# Nanobody replacements against ribonuclease VapC

The target was ribonuclease VapC from an Actinomycetes bacterium.

Target sequence: MLVLDTSVLVYASGADHPLREPAVRLLHDVVAARISATTTPEVLQEYAHVRARRRDRAGAFAQAERFAELLGPLTIVNTRDVLEGLRIWSQTSSLGAFDSVVAAVAISHGWEAVSSDRGFGSVAGLKWIDLAGY

Starting nanobody, numbered sequentially like the target: QVQLQESGGGLVQPGGSLTLSCAASGYISSNYTIGWFRQAPGKENEGVAAIRLKNGATTYADSVKGRFTISRDNAKDTVYLRMNSLKPEDTAIYYCASGIFDLDYPSQYVYWGQGTQVTVSS

Structure prediction before any mutation:
């Protein structure tokens, strides 16, 4: 099972960028049932915020709803996941607090995290797939 | 794996109507969107209309709103583009494609048909 961070969703749905192709290919593999992937409700929330800056709130909701359908059921983030993510964050300078919670979710389930953020590679016990290499 | 075949193109006078068909061979996941794109000579490929297979939600380019209607035949896995009030600027090769997004970018669509020519001239 893969857990996708916000960067995967942003690049797949965004304008021209070298990372769009691997992001689209990954999501196509999910649709074709070649791989299993999920994300967290909080990633969708962050995605909608980022998307609204480029479009409008209605468009951001519509696209976030599609990602919820495609990546569902989403993985619920509990208090333990948040606190473990904040512990990781407190011990590294290369990953933000939000992404550290995504890393904690991946570790707690034995899943792989997919992201373009190289900071995921510094997290002990995490299996990270670099989006660029997909 | 998935193959798409367009049909129904042709020559039509301004103000006329034409219906394009997109037939899919093989099984298409309900998570796909089927879209119509067009490319006029010397121009970039642009989105025209799309329909989500899961719930039938439709999206249209501003240039075709009110004139074109996309629909799906549930029994045949066939998507139709009914084009009314055609204008010379609608002249293009029309492509059917499948993807997982709206009409944002052609590069987000993975399976493509061969295209069918629509010519609008007097």
């Amino acid at each position: 099972m893969l857990v996708l961070d916000t960067s995967v969703l942003v690049y797949a749905s965004g304008a021209d960028h070298p990372l769009r192709e691997p992001a689209v290919r990954l999501l196509h593999d999910v649709v074709a049932a070649r791989i299993s992937a999920t994300t967290t409700p909080e990633v969708l929330q962050e995605y909608a915020h980022v998307r609204a800056r480029r479009r409008d709130r209605a468009g951001a909701f519509a696209q976030a709803e599609r990602f919820a359908e495609l990546l569902g059921p989403l993985t619920i983030v509990n208090t333990r996941d948040v606190l473990e993510g904040l512990r990781i964050w407190s011990q590294t300078s290369s990953l933000g607090a939000f992404d550290s919670v995504v890393a904690a979710v991946a570790i707690s389930h034995g899943w792989e995290a997919v992201s373009s953020d190289r900071g995921f590679g510094s997290v002990a016990g995490l299996k990270w797939i670099d989006l660029a290499g997909y | 794996q998935v193959q798409l075949q367009e049909s129904g193109g042709g020559l039509v006078q301004p103000g006329g109507s034409l219906t394009l068909s997109c037939a899919a061979s093989g099984y298409i996941s309900s998570n796909y969107t089927i879209g119509w794109f067009r490319q006029a000579p010397g121009k970039e490929n642009e989105g025209v209309a799309a329909i989500r297979l899961k719930n039938g939600a439709t999206t249209y380019a501003d240039s075709v709103k009110g004139r074109f209607t996309i629909s799906r035949d549930n029994a045949k896995d066939t998507v139709y583009l009914r084009m009314n009030s055609l204008k010379p600027e609608d002249t293009a090769i029309y492509y059917c494609a499948s993807g997982i997004f709206d009409l944002d970018y052609p590069s987000q669509y993975v399976y493509w048909g061969q295209g069918t020519q629509v010519t609008v001239s007097s």

All structures and outcomes here were computed predictions, and binding was never measured.

## Round 1: Asp102Tyr

Asp102Tyr, in the nanobody's CDR3 loop, gave a poorer predicted binder than the starting design. The aspartate had formed a salt bridge with target Arg66, which neutral tyrosine cannot reproduce. That loss was a plausible cause, although the variant could not be placed reliably on the target.

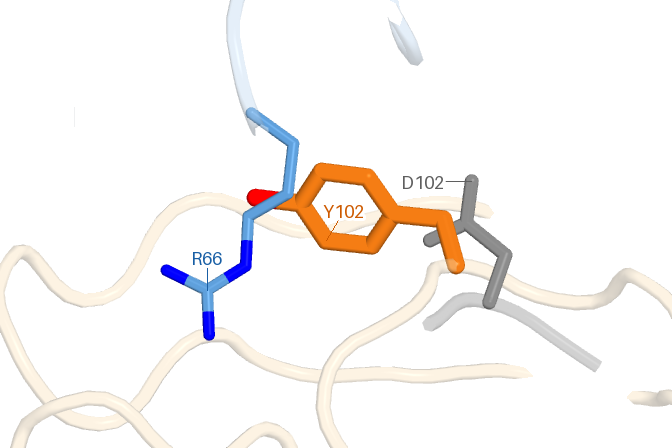
Asp102Tyr beside target Arg66, with the old side chain gray, the new one orange and the target residue blue. Throughout, dashed lines are the polar contacts of just the one model drawn; only those that persist from model to model count as bonds in the text.

## Round 2: Phe101Asp + Tyr105Ile + Ser107His

With Phe101Asp + Tyr105Ile + Ser107His, all in CDR3, the nanobody became a far poorer predicted binder. Phe101 had rested against target Ala12, Ser13, Gln63 and Phe67, and Tyr105 against target Gly14, Ala15 and Arg20. Ser107 had hydrogen-bonded to that same arginine.

The new contacts were uncertain. Putting a carboxylate in the phenyl ring's partly nonpolar site was probably costly, but the three effects could not be separated.

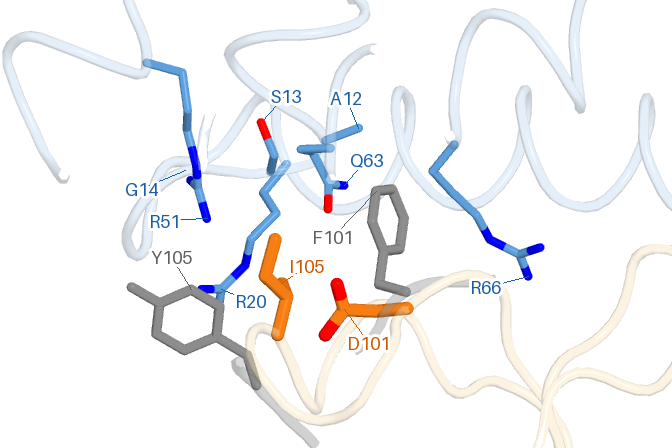
Phe101Asp and Tyr105Ile, with target residues including Ala12, Ser13, Arg20 and Gln63.

## Round 3: Tyr105Asp

Tyr105Asp alone produced a poorer predicted binder, with no dependable binding geometry. Short, charged aspartate probably could not cover the surface that the ring had occupied along target Gly14, Ala15 and Arg20.

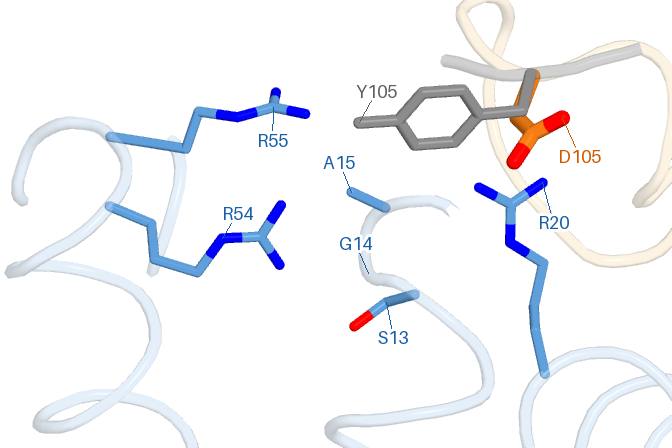
Tyr105Asp laid onto the earlier design's pose, near target Gly14, Ala15 and Arg20.

## Round 4: Tyr32Ala

The CDR1 replacement Tyr32Ala also made a poorer predicted binder, so the starting sequence remained the working design. Tyr32 had hydrogen-bonded to target His28 and lain against it and target Val31. The variant's placement was unclear, but a methyl group offers no hydrogen bond and little packing surface.

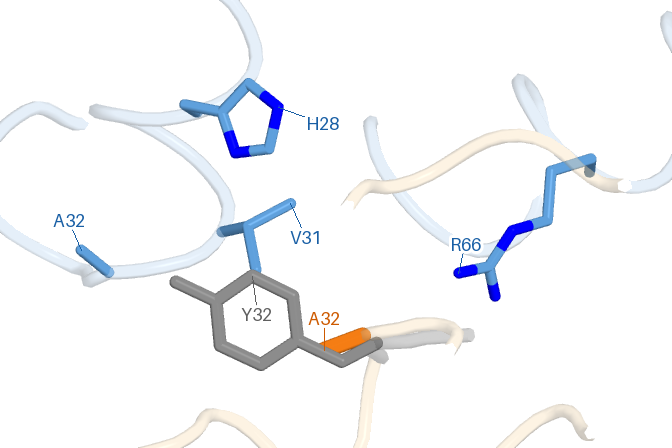
Tyr32Ala with target His28, Val31, Ala32 and Arg66.

## Round 5: Tyr111Glu

Tyr111Glu, in CDR3, yielded a better predicted binder and became the working design. The tyrosine had packed and hydrogen-bonded with target His28, which glutamate only grazed. Elsewhere, binder Ser29 gained contact with target Val31. These contacts did not readily explain the improvement.

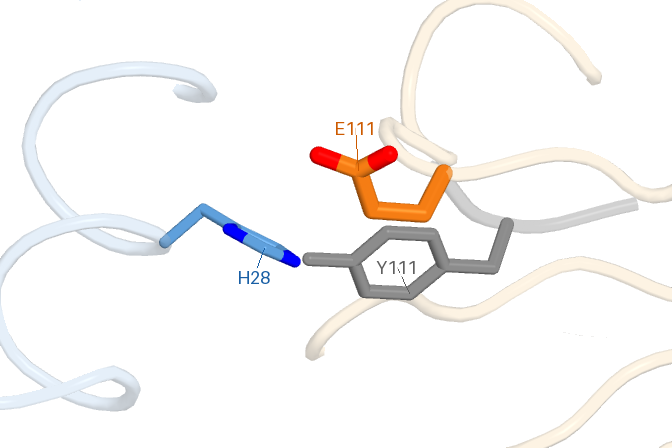
Tyr111Glu next to target His28.

## Round 6: Tyr32Arg + Arg52Tyr + Ser98Gly + Phe101Tyr

Tyr32Arg + Arg52Tyr + Ser98Gly + Phe101Tyr was a much poorer predicted binder and was dropped. Tyr32 had covered target His28, Val31 and Ala32, while Ser98 in CDR3 had brushed the histidine. Arg52 in CDR2 had pressed against target Arg66 despite their like charges.

No trustworthy complex emerged. Any relief from that repulsion may have been outweighed by a new charge at position 32 or a hydroxyl in the Phe101 site.

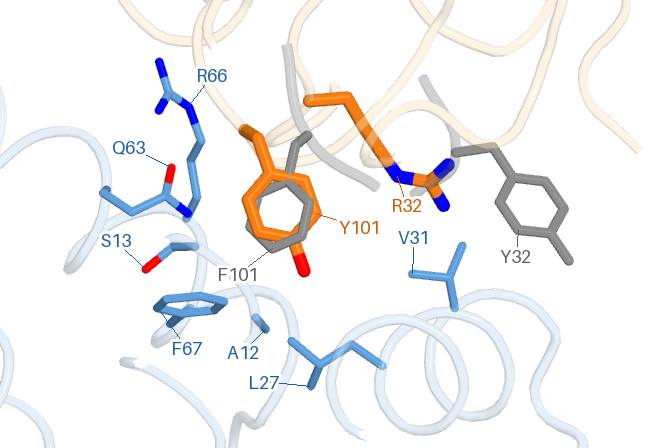
Phe101Tyr and Tyr32Arg, with target residues including Ala12, Val31 and Phe67.

## Round 7: Asn31Lys + Arg52Asn + Ser107Tyr

Asn31Lys + Arg52Asn + Ser107Tyr gave a poorer predicted binder, leaving the working design unchanged. Asn31 in CDR1 had touched target Val31 and Leu70 and hydrogen-bonded through its backbone to target Arg66. The replacements also removed the like charge beside that arginine and the serine that bonded to target Arg20. Without a reliable structure, the cause stayed unclear.

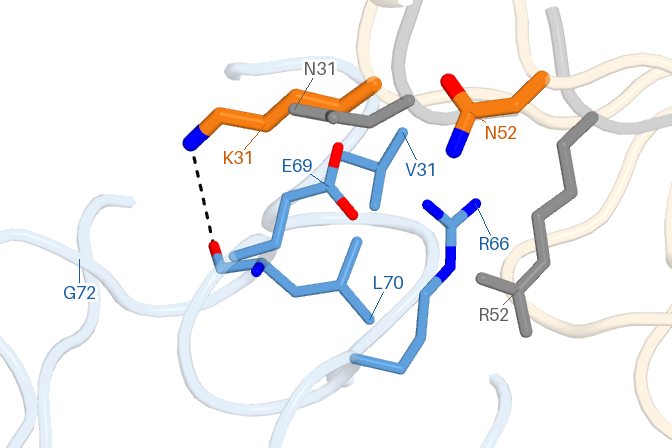
Asn31Lys and Arg52Asn near target Val31, Arg66, Glu69 and Leu70.

## Round 8: Asn31Lys + Asn55Arg + Ser107Tyr + Glu111Tyr

Asn31Lys + Asn55Arg + Ser107Tyr + Glu111Tyr made a better predicted binder, and all four were carried forward. Lys31 kept the asparagine's contacts and added a hydrogen bond to the backbone of target Leu70. In CDR2, where Asn55 had lacked a steady partner, arginine formed a salt bridge with target Glu69, as binder Arg52 now did too.

Tyr107 traded the serine's hydrogen bond for one to the backbone of target Ala12. It lay against target Val24 and Arg20, while binder Tyr105 left that arginine. The restored Tyr111 only skimmed target Arg34. Since Lys31 and Tyr107 had also appeared in round 7, the new charge pairing was an attractive explanation, though Arg55 was not tested alone.

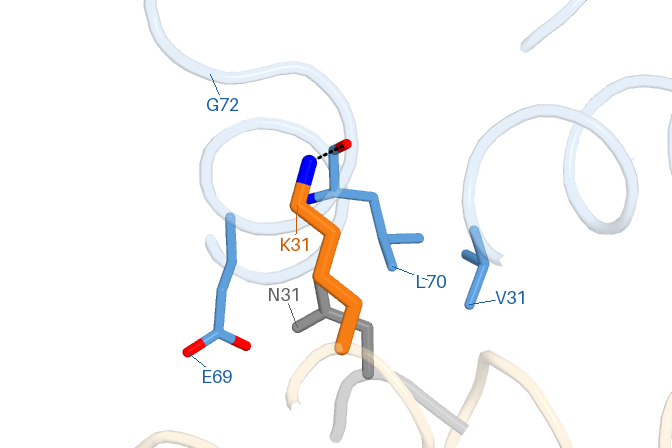
Asn31Lys with target Val31, Glu69, Leu70 and Gly72.

## Round 9: Thr33Ile + Arg52Asn + Ala57Ser

Adding Thr33Ile + Arg52Asn + Ala57Ser produced a better predicted binder, the new working design. In CDR1, Ile33 exchanged the threonine's hydrogen bond to target Arg66 for packing against it. Asn52 held target Glu69 by a hydrogen bond instead of a salt bridge and removed the positive charge beside target Arg66. Position 57 made no lasting contact before or after.

Reduced repulsion may have helped. All three round 7 replacements were now in the working design, so a losing combination need not rule out its members.

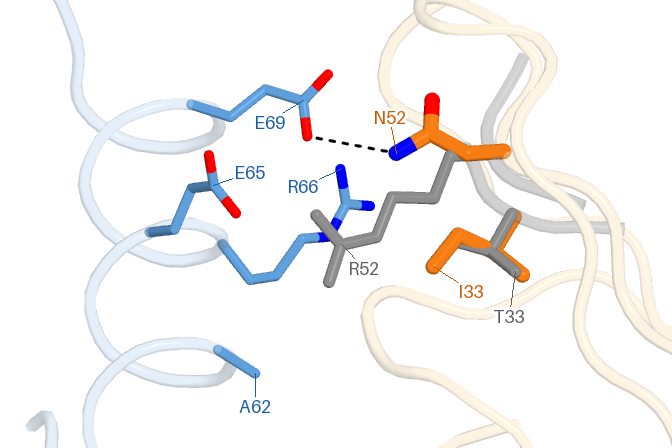
Arg52Asn and Thr33Ile near target Glu65, Arg66 and Glu69.

## Round 10: Asn52Tyr + Ser98Gln + Phe101Ala

Asn52Tyr + Ser98Gln + Phe101Ala resulted in a far poorer predicted binder and was discarded. Phe101 had nestled among target Ala12, Ser13, Gln63, Arg66, Phe67 and Leu70, whereas alanine scarcely reached the glutamine. Tyr52 still hydrogen-bonded to target Glu69, Gln98 had no steady partner, and binder Ser29 and Lys31 lost their hold on target Val31. Emptying the phenylalanine's site was the likeliest cause, though it was not isolated.

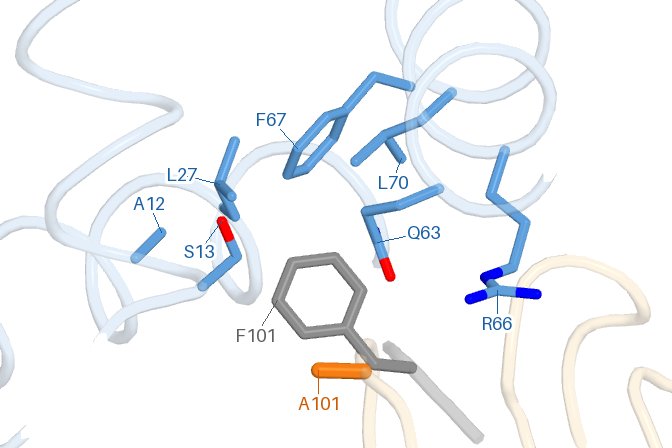
Phe101Ala among target residues including Ala12, Ser13, Gln63 and Phe67.

## Round 11: Ser29Gly + Tyr105Phe + Tyr107Gln

Ser29Gly + Tyr105Phe + Tyr107Gln also gave a far poorer predicted binder. In CDR1, glycine lost the serine's packing with target Val31 and its hydrogen bond to that residue's backbone. Tyr105 had by now been hydrogen-bonding to target Arg51 and Gln63; phenylalanine, lacking the hydroxyl, only brushed target Arg55. Gln107 kept just a faint contact with target Arg20. Weakening three attachment points together probably explained the large drop.

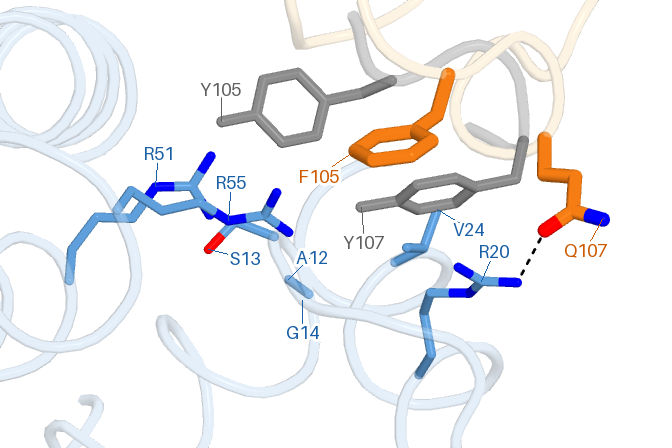
Tyr105Phe and Tyr107Gln, with target residues including Arg20, Val24, Arg51 and Arg55.

## Round 12: Asp104Glu + Tyr107Ile

The CDR3 pair Asp104Glu + Tyr107Ile made a much poorer predicted binder. The longer Glu104 reached target Arg51 and Arg55, forming salt bridges where aspartate had been unengaged in the working design. Ile107 still touched target Arg20 but lost target Val24 and the hydrogen bond to target Ala12, while binder Tyr105 lost its bond to target Arg51. The new salt bridges apparently did not compensate.

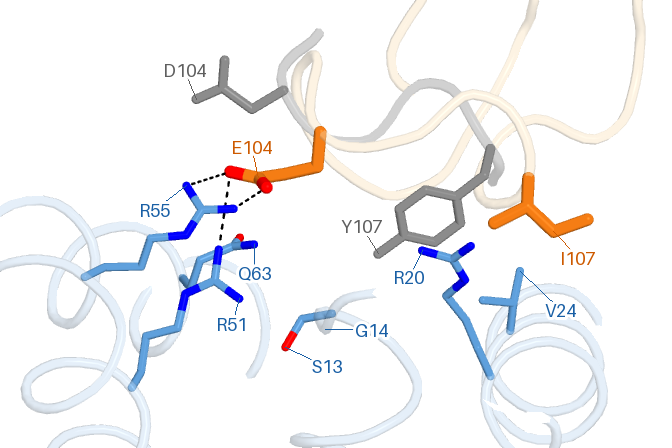
Tyr107Ile and Asp104Glu near target Arg20, Val24, Arg51 and Arg55.

## Round 13: Ile33Lys + Lys54Arg + Phe101Met

With Ile33Lys + Lys54Arg + Phe101Met, the nanobody was a far poorer predicted binder, and its position on the target was unresolved. Lys54 in CDR2 had only grazed target Glu69, so the other changes seemed likelier causes. Lysine at 33 could have repelled target Arg66, and flexible methionine may have filled the phenyl ring's site less well.

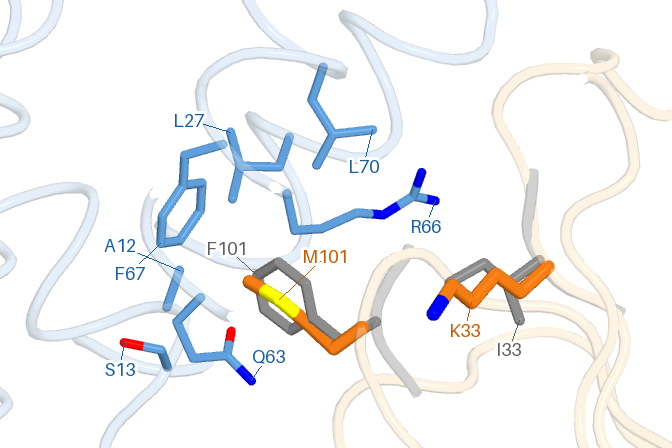
Phe101Met and Ile33Lys near target Gln63, Arg66, Phe67 and Leu70.

## Round 14: Ile33Glu

Ile33Glu by itself gave a far poorer predicted binder. Isoleucine had leaned on target Arg66, and although glutamate offered the opposite charge, no convincing complex resulted. This position may have suited nonpolar packing along the arginine, where a charged group would pay a price for shedding water.

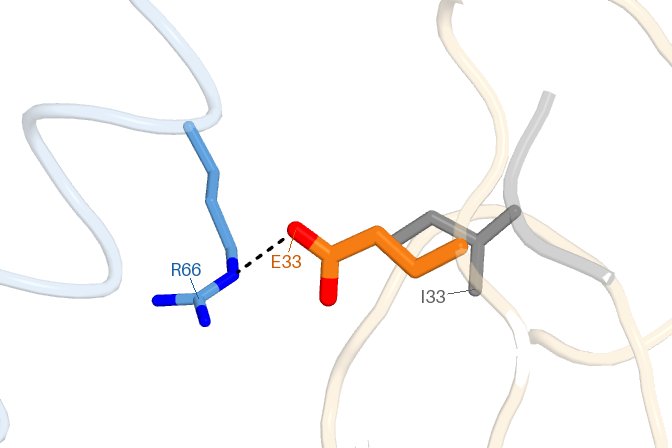
Ile33Glu beside target Arg66.

## Round 15: Tyr32Trp + Lys54His + Gly99Gln

Tyr32Trp + Lys54His + Gly99Gln was another much poorer predicted binder. Tyr32 had rested on target Val31, Lys54 had skimmed target Glu69, and Gly99 in CDR3 had lightly touched target His28 and Arg66. Extra bulk at 32 or 99 may have crowded the interface, but the modelled geometry was too uncertain to tell.

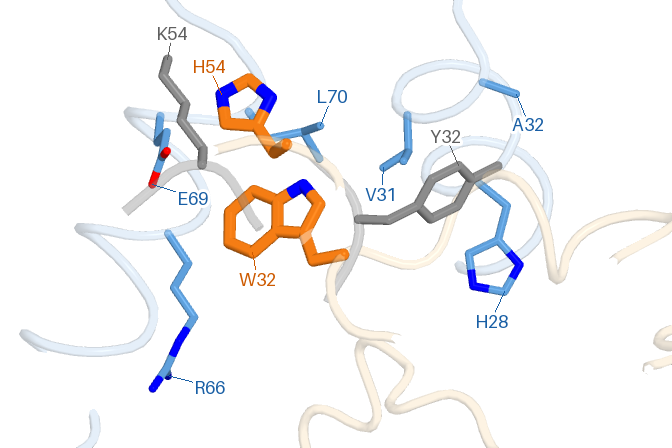
Tyr32Trp and Lys54His, with target residues including His28, Val31 and Glu69.

## Round 16: Asn52Arg + Arg55Asn + Tyr107Ser

Asn52Arg + Arg55Asn + Tyr107Ser restored three starting residues and yielded a far poorer predicted binder. Arg52 again put positive charge beside target Arg66. Arg55 had been salt-bridging to target Glu65 and lying against target Glu69, and asparagine did neither. Ser107 regained its hydrogen bond to target Arg20 but gave up the tyrosine's contacts. Each reversal could have contributed.

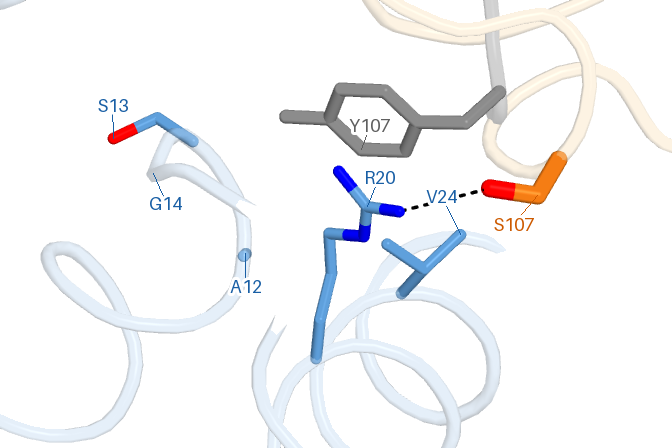
Tyr107Ser near target Ala12, Ser13, Arg20 and Val24.

## Round 17: Ser29Phe + Asn52Gln + Arg55Asn

Ser29Phe + Asn52Gln + Arg55Asn made a far poorer predicted binder, so the working design was still that of round 9. Phe29 spread over target Val31, Ala32 and Ala33 but lost the serine's hydrogen bond. Gln52 merely brushed target Arg66, and Asn55 had no steady partner. As in round 16, both CDR2 positions let go of the target's glutamates, a plausible shared cause.

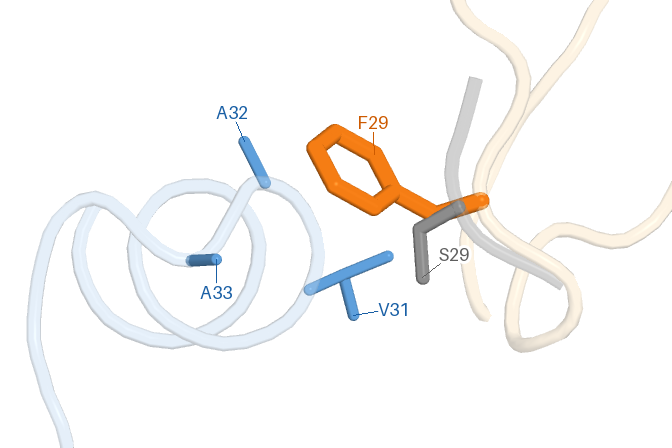
Ser29Phe with target Val31, Ala32 and Ala33.

## Round 18: Gln108Gly + Val110Leu

Gln108Gly + Val110Leu, in CDR3, gave a better predicted binder and was kept. Gly108 preserved the backbone hydrogen bond to target His28 while giving up contact with target Val24. The longer Leu110 covered both residues, where valine had reached only the histidine.

Binder Ile100 also gained target Val24, Tyr111 settled against target His28, and the hydrogen bond from Tyr107 moved to the backbone of target Ser13. Closer nonpolar packing on the target's Val24–His28 helix may have outweighed contacts lost at target Gln63 and Leu70.

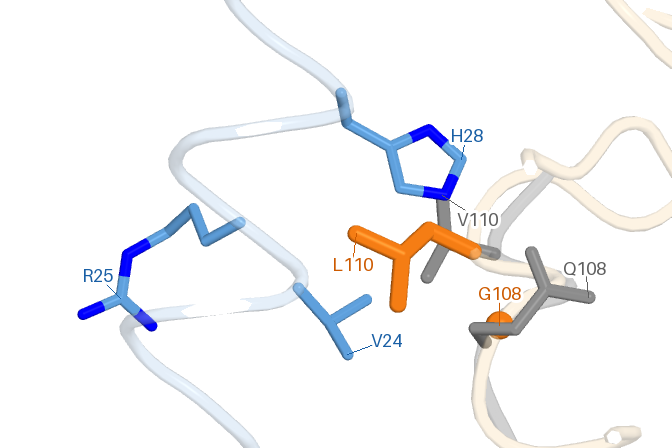
Gln108Gly and Val110Leu with target Val24, Arg25 and His28.

## The resulting design

The round 18 design was the best overall and a far better predicted binder than the start. It carried Asn31Lys + Thr33Ile + Arg52Asn + Asn55Arg + Ala57Ser + Ser107Tyr + Gln108Gly + Val110Leu, and its interface was modelled with confidence.

Final sequence: QVQLQESGGGLVQPGGSLTLSCAASGYISSKYIIGWFRQAPGKENEGVAAINLKRGSTTYADSVKGRFTISRDNAKDTVYLRMNSLKPEDTAIYYCASGIFDLDYPYGYLYWGQGTQVTVSS

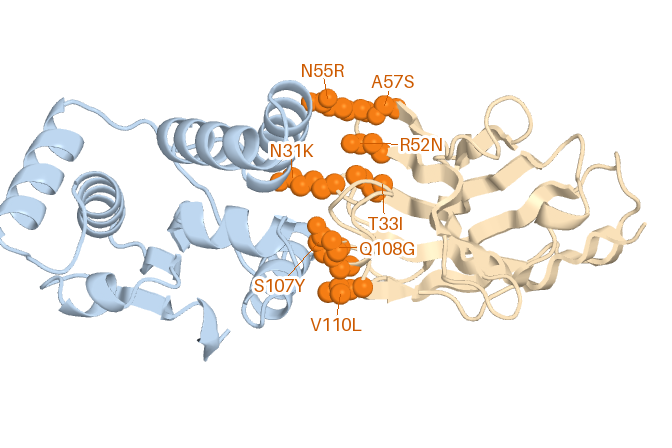
The whole final complex, with the target pale blue, the binder pale orange and side chains that differ from the start as orange spheres.

## What the predictions favored

In CDR3, the predictions favored aromatic side chains: Phe101 between target Ala12, Ser13 and the helix bearing Phe67, and tyrosines at 105 and 107 that both packed and hydrogen-bonded. Nonpolar Ile100 and Leu110 covered target Val24 and His28. In CDR1, Ser29, Lys31 and Tyr32 gathered around target Val31, with the first two also bonding to the target's backbone.

Around target Arg66, the preferred residues were uncharged: nonpolar Ile33 and small, polar Asn52. Positive charge appeared better placed at 55, where arginine reached target Glu65 and Glu69. Most of these preferences were inferred from combined replacements.

Single replacements argued against Tyr32Ala, Ile33Glu, Tyr105Asp and Asp102Tyr, although Asp102 was not among the final contacts. Every combination that replaced Phe101, Tyr107 or Arg55 fared far worse. The predictions therefore favored keeping these anchors, even when a variant offered a new salt bridge or broader packing elsewhere.